Mutating a nanobody against PurS

The target is phosphoribosylformylglycinamidine synthase subunit PurS: MKLRVYVTLKPGVLDPQGEAIRHALGSLGFDGINGVRQGKMIELDLLEEDAAQAEETAKDMCEKLLANTVIESYQIEPA

The starting binder is a 124-residue nanobody: QVQLQESGGGLVQAGGSLRLSCATSTHLSDLYAMAWFRQAPGKEREFVAVLRWFSGSTDYANSVKNRFTISRDNAKNTVYLQMNSLKPEDTAVYYCAAALKYVSFNYDEDDFNWGQGTQVTVSS

A model of the two together, with the target as the first chain:
């Protein structure tokens, strides 16, 4: 079963890479950027075909590896 | 605390259309999803539609697919449910729901904050 995992920084968490991107875009002539924040989308292709079981497995993967839950949030969707 | 206000319910004849609105008093930046549920007399509340905030993807109950459309207006902090080709079995109280945390695949009611509901009645 294919899943999509969305991982984003929690509100208020500093994004140094987003700031670096904003600065680089300004140097390339793109004005009017109030901010840049990055996230990631991870596609999982699991052998499990049961949706409830696939969700439970993917949540465990997020808690153990795919997200740092101190500073990041995640949401899992069927693909 | 999220506050939700549904509007647009009423009486409509079978085959007709209604558009429900859900306004929120809270900034939408922390949302994971907005959804609509409904409860017919003597039945449990059931899922109708969801709009997922991160991806913008939607999902629908089989009973309403191709008839109902969930959408949003970011400028007004408002979510809509366009209901077309209405049937008497669509008669229910419709609830707007908002998720500020993880939403399970089964759309567990405990994942959501709830509005007060708006009555939709479809006459034959």

The site is mainly strand, including the target's Tyr6 and its Ser73 to Pro78 stretch, alongside helical Ala51, Glu55 and Lys59 and a loop bearing Pro11. Residues are numbered sequentially along each chain, not by an antibody scheme. None of these binders has been made or assayed, so structures and outcomes alike are computed. Each mutant is compared with its parent, the best design so far.

1. Would you keep Tyr102Trp or drop it? Drop it; predicted binding suffers greatly. The binder's Tyr102, in CDR3, hydrogen-bonds to the target's Glu55 and packs against Glu55, Lys59, Tyr74, Gln75 and Ile76, bridging helix and strand. With tryptophan, no reliable complex emerges, perhaps because its larger ring fits poorly and lacks the hydroxyl.

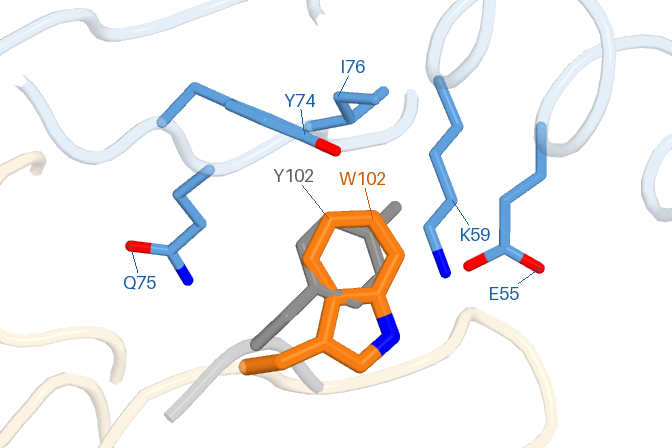
Tyr102Trp beside target Glu55, Lys59 and Tyr74 to Ile76, with the old side chain gray, the new one orange and the target blue. Here and below, any dashes link polar atoms that lie close in one sampled model; the discussion ignores those that don't recur across predictions.

2. How does Arg52His bind compared with the parent? More tightly, by prediction, and it becomes the parent. This CDR2 position rests against the target's Glu77 before and after, while the binder's Tyr32 gains packing on target Ser73. Arginine makes no salt bridge here despite the nearby acid, so a compact ring may fill the space better.

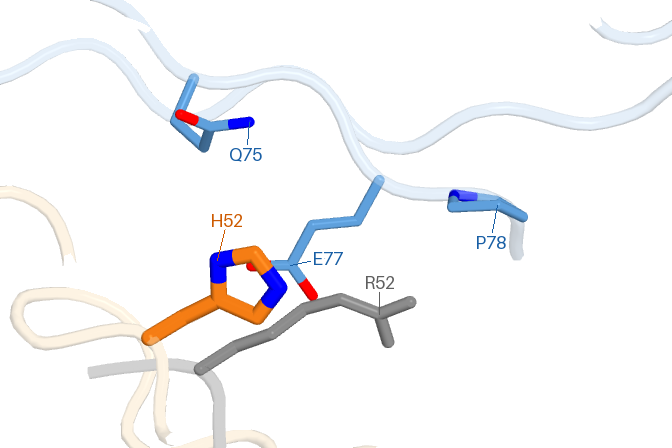
Arg52His with target Gln75, Glu77 and Pro78.

3. Does Ser57Ala + Ser104Met bind more tightly than the parent? No, it is predicted to bind far less tightly. Ser57 in CDR2 hydrogen-bonds to the target's Glu77, and Ser104 in CDR3 only grazes target Glu55. The mutant cannot be placed with confidence; the missing hydroxyl, methionine's bulk or both could be responsible.

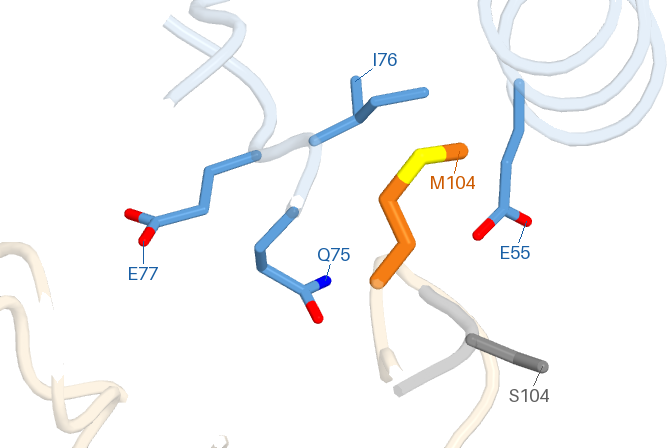
Ser104Met laid onto the earlier design's pose, with target Glu55 and Gln75 to Glu77.

4. Is Tyr102Ser + Phe105Gln harmful or helpful? Very harmful in the model, leaving no dependable pose. Phe105 in CDR3 packs against the target's Leu3, Ala51, Glu55, Ile76, Glu77 and Pro78, and its backbone hydrogen-bonds to Glu55. Replacing both broadly packed rings with smaller polar groups probably sacrifices much buried surface, though their shares cannot be separated.

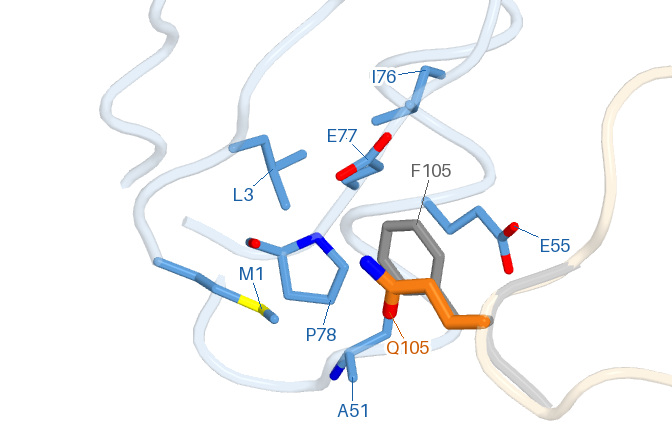
Phe105Gln laid onto the earlier design's pose, with target Leu3, Ala51, Glu55 and Ile76 to Pro78.

5. Is Tyr102Gly one to keep or to drop? Drop it; computed binding falls sharply, and the binder's placement becomes uncertain. Glycine has no side chain to reach the target's Glu55 or fill the space between helix and strand, and it may also loosen CDR3.

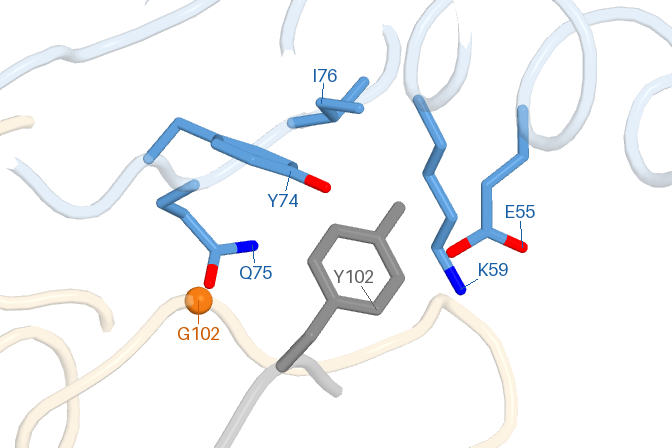
Tyr102Gly with target Glu55, Lys59 and Tyr74 to Ile76.

6. How does Tyr32Val compare with the parent? It is expected to bind more weakly. Tyr32 in CDR1 both hydrogen-bonds to and packs against the target's Ser73, whereas valine lies against target Gln75 instead. That contact apparently does not make up for losing a side chain with reach and a polar tip.

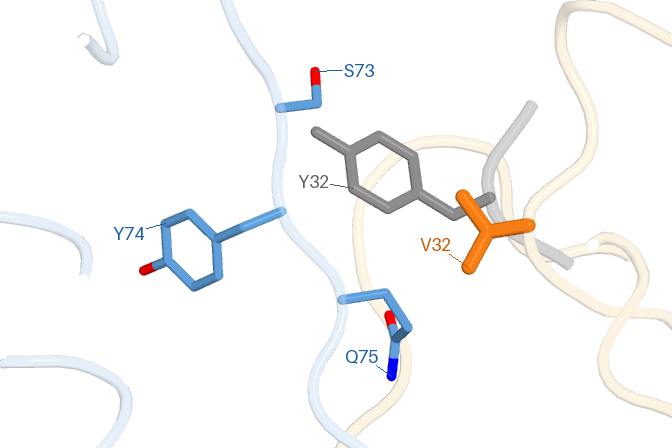
Tyr32Val with target Ser73, Tyr74 and Gln75.

7. Does Ser57Tyr + Phe105Arg tighten binding? No, the prediction is much weaker binding, with no trustworthy pose. A bulky ring replaces the small serine bonded to the target's Glu77, and a charge replaces the ring lying on target Leu3, Ala51 and Ile76. Crowding or the cost of burying a charge could each explain it.

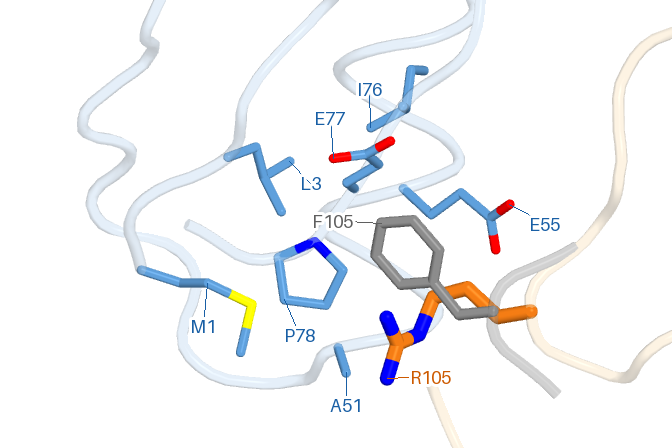
Phe105Arg with target Leu3, Ala51, Glu55 and Ile76 to Pro78.

8. Does Asp30Gly + Tyr102Arg harm or help the complex? It does great predicted harm, and no convincing complex forms. Asp30 in CDR1 packs against the target's Pro11, a contact glycine has little to offer. Arginine might pair with target Glu55, but it lacks tyrosine's ring and would sit near positive Lys59. Neither mutation is isolated here.

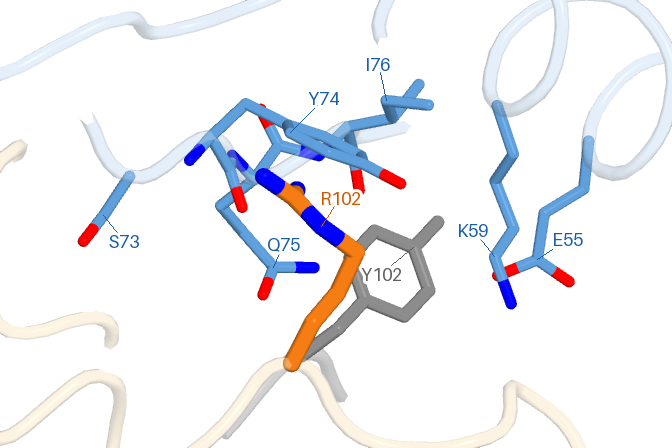
Tyr102Arg laid onto the earlier design's pose, with target Glu55, Lys59 and Ser73 to Ile76.

9. Would you keep Tyr102Trp on the parent carrying His52? No; modelled binding again suffers badly, and the pose is unresolved. The change in CDR2 does not seem to help tryptophan stand in for tyrosine between the target's Glu55 and Tyr74.

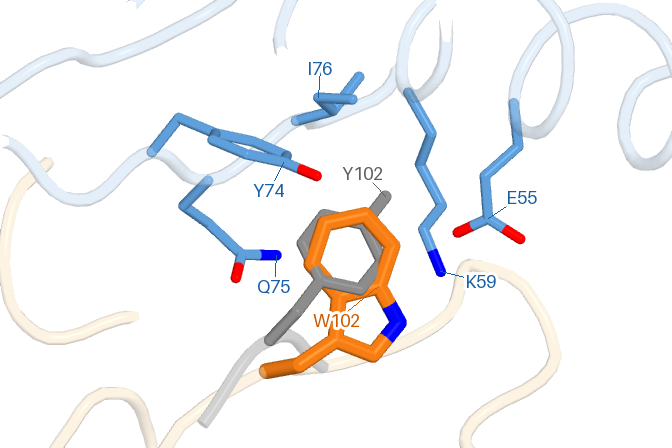
Tyr102Trp with target Glu55, Lys59 and Tyr74 to Ile76.

10. How does Phe105His bind relative to the parent? Far more weakly, by prediction, with no secure placement. Histidine keeps a flat ring but is smaller and more polar than phenylalanine. This single mutation suggests that the patch formed by the target's Leu3, Ala51, Ile76 and Pro78 needs a nonpolar partner, which also fits the glutamine and arginine mutants.

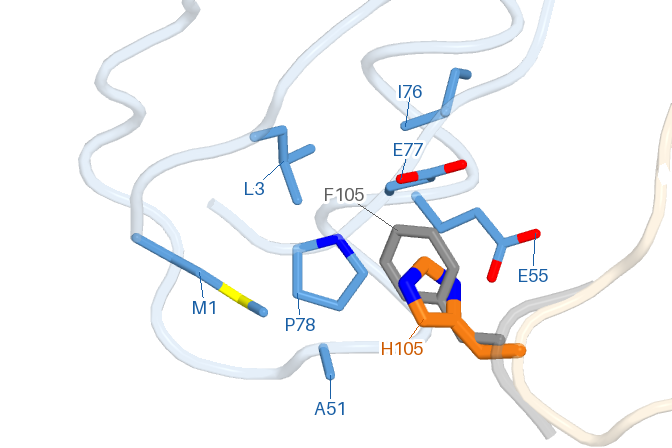
Phe105His with target Leu3, Ala51, Glu55 and Ile76 to Pro78.

11. Does Ser29Gln + Ser57Ala bind more tightly? No, it is computed to bind less tightly. In CDR1, glutamine packs against the target's Pro11, which Ser29 only brushes, but Ala57 loses the hydrogen bond to target Glu77 and scarcely reaches it. That lost bond is a plausible cause. Since a pose survives, Ala57 alone may not explain the collapse of mutant 3.

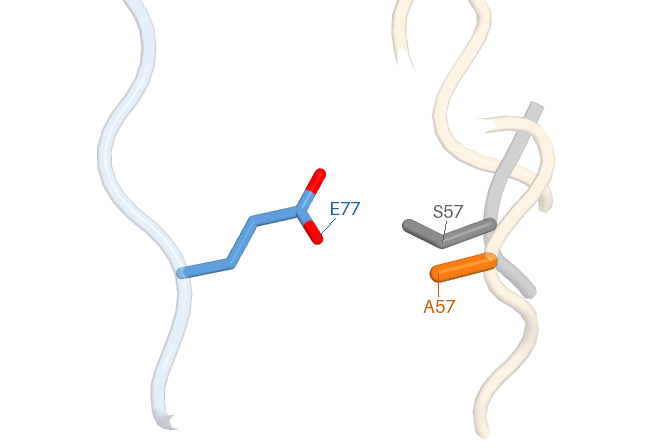
Ser57Ala with target Glu77.

12. Is Val103Thr harmful or helpful? Strongly harmful, the model predicts. This CDR3 residue keeps its backbone hydrogen bond to the target's Gln75 and adds another through its side chain, while the binder's Tyr32 gains packing on Gln75. The contacts do not explain the loss, and they show that an added hydrogen bond guarantees nothing.

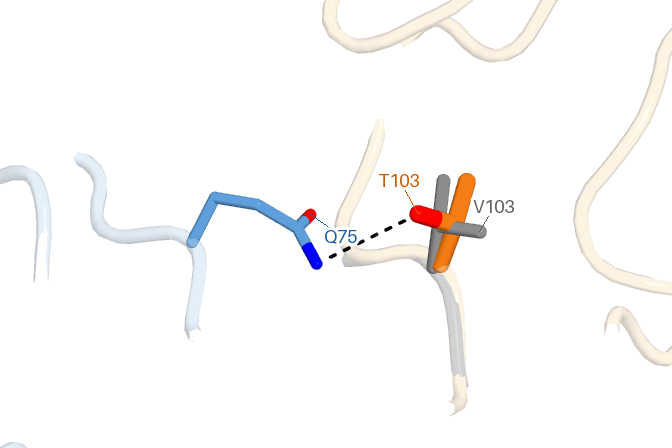
Val103Thr with target Gln75.

13. Should Tyr102Phe + Val103Gln be kept or dropped? Dropped; expected binding falls steeply, and no clear pose remains. Phenylalanine lacks the hydroxyl that bonds to the target's Glu55, while glutamine puts a longer, polar side chain on the backbone bonded to target Gln75. Either could be at fault.

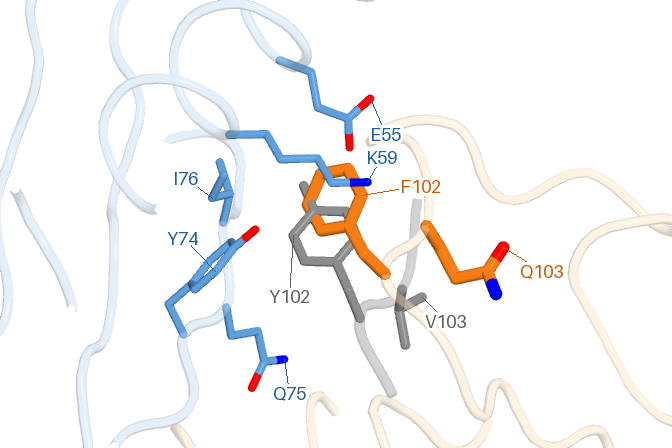
Tyr102Phe + Val103Gln with target Glu55, Lys59 and Tyr74 to Ile76.

14. How does Tyr102Asn fare against the parent? Its predicted binding is much weaker, and its position is undetermined. Asparagine can donate a hydrogen bond, but is probably too short to reach the target's Glu55 while covering Lys59, Tyr74 and Ile76. Polarity alone does not appear to suffice.

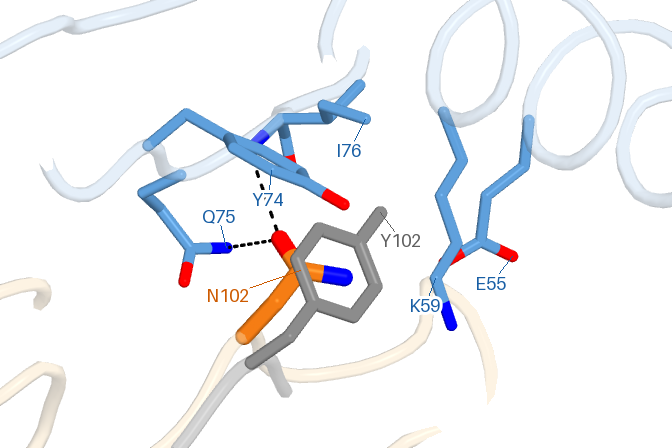
Tyr102Asn with target Glu55, Lys59 and Tyr74 to Ile76.

15. Does Ser29Val + His52Phe bind more tightly than the parent? Yes, by prediction, and both mutations carry forward. Val29 only skims the target's Pro11, as serine does. Phe52 keeps histidine's contact with target Glu77 and extends onto Gln75, and the binder's Asp30 gains a hydrogen bond to target Ser73. A broader ring lying across the strand is a plausible reason, but neither mutation is tested alone.

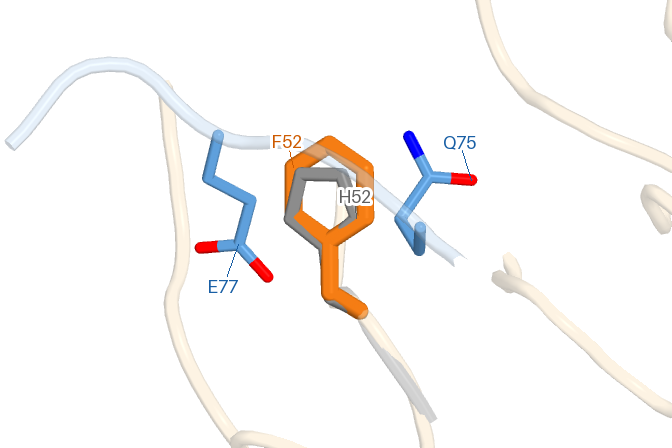
His52Phe with target Gln75 and Glu77.

16. Does Tyr32Gly harm or help the new parent? It harms modelled binding. Glycine makes no lasting target contact, so tyrosine's packing and hydrogen bond at the target's Ser73 disappear, along with the bond from the binder's Asp30. The binder's Phe54 gains contact with target Gly39, apparently too little to compensate. As with valine, this points to a need for tyrosine's reach and hydroxyl.

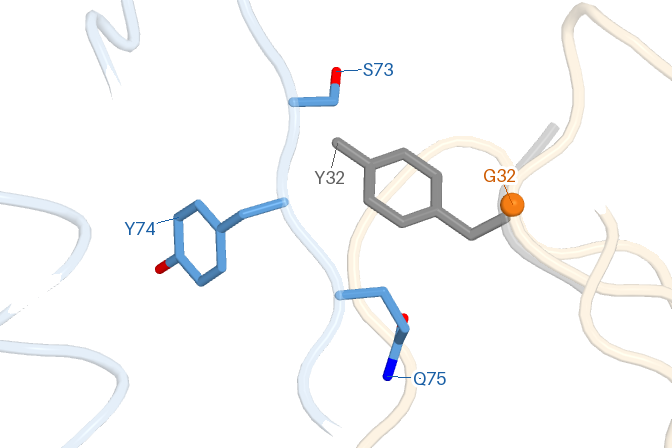
Tyr32Gly with target Ser73, Tyr74 and Gln75.

17. Would you keep Ser57Thr + Tyr102Leu or drop it? Drop it; predicted binding is far poorer, without a credible pose. Threonine retains a hydroxyl that could serve the target's Glu77, whereas leucine offers neither a flat ring nor a donor for target Glu55. Earlier mutants make position 102 the likelier culprit, though this pair cannot prove it.

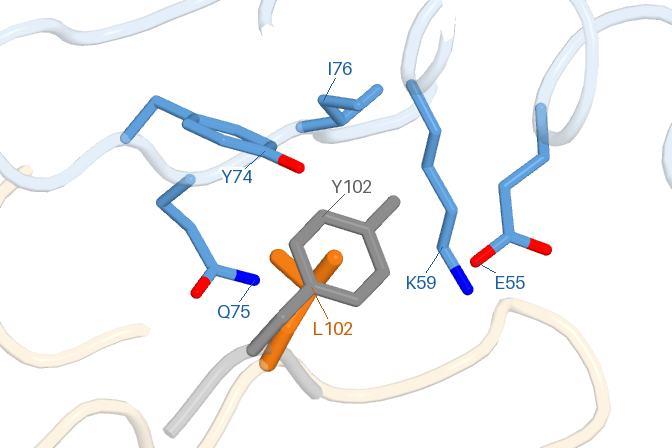
Tyr102Leu with target Glu55, Lys59 and Tyr74 to Ile76.

18. How does Tyr102Trp bind when the parent carries Val29 and Phe52? Much more weakly than that parent, in the model, and again with no firm placement. Gains elsewhere seem unable to replace tyrosine's fit between the target's Glu55 and Tyr74.

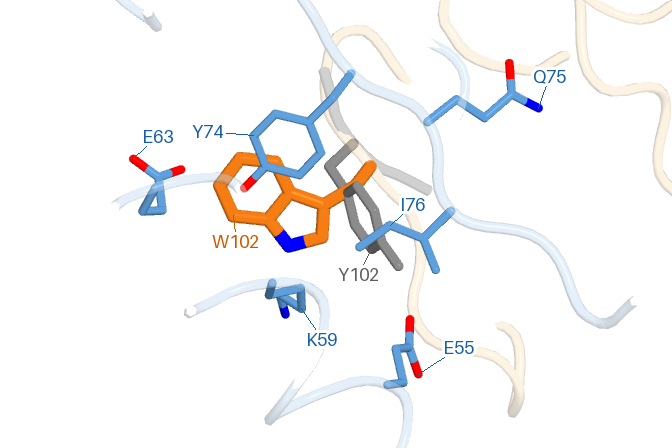
Tyr102Trp with target Glu55, Lys59, Glu63 and Tyr74 to Ile76.

19. Does Tyr102Phe on its own bind more tightly? No, it is predicted to bind far less tightly, with no reliable pose. Only the hydroxyl is removed, which suggests that the hydrogen bond to the target's Glu55 is crucial. Taken with the other replacements, this implies that the position needs both the ring and a precisely placed donor.

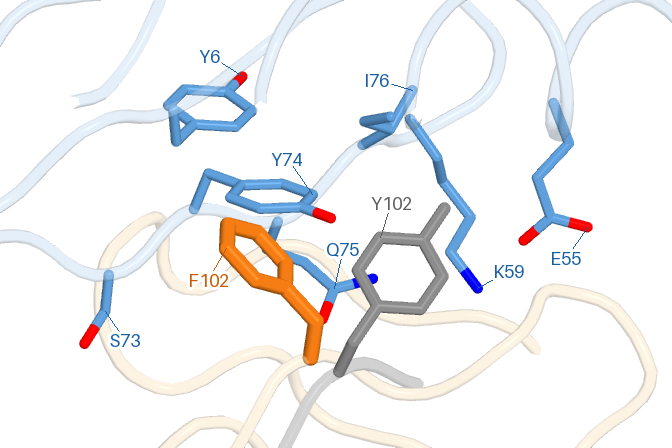
Tyr102Phe laid onto the earlier design's pose, with target Tyr6, Glu55, Lys59 and Ser73 to Ile76.

The best design overall is mutant 15, which differs from the start by Ser29Val + Arg52Phe. It has a confidently modelled interface and is predicted to bind far better than the starting nanobody.

Its sequence is: QVQLQESGGGLVQAGGSLRLSCATSTHLVDLYAMAWFRQAPGKEREFVAVLFWFSGSTDYANSVKNRFTISRDNAKNTVYLQMNSLKPEDTAVYYCAAALKYVSFNYDEDDFNWGQGTQVTVSS

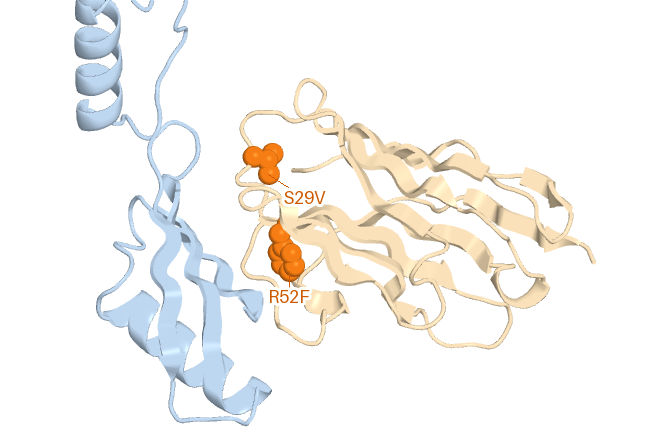
The whole final complex, with the target pale blue, the binder pale orange and side chains that differ from the start as orange spheres.

What does this target want from a binder? The predictions favor a CDR3 with Tyr102 bridging the target's helix and strand and bonding to its Glu55, and nonpolar Phe105 covering its Leu3, Ala51, Ile76 and Pro78. Between them, valine is preferred over threonine at 103, where the backbone bonds to target Gln75.

In CDR2, they favor an uncharged ring at 52, with phenylalanine spanning the target's Gln75 and Glu77 in the best design. That design also keeps small hydroxyls at 55 and 57 bonded to target Glu77, and Phe54 against target Tyr6 and Thr8, though 54 and 55 are never varied. In CDR1, Tyr32 and Asp30 share the target's Ser73.

The predictions argue against every replacement tried at binder position 102, even phenylalanine, against polar or charged side chains at 105, and against shortening Tyr32. The modelled gains come from changes around the CDR3 core that leave the core itself intact.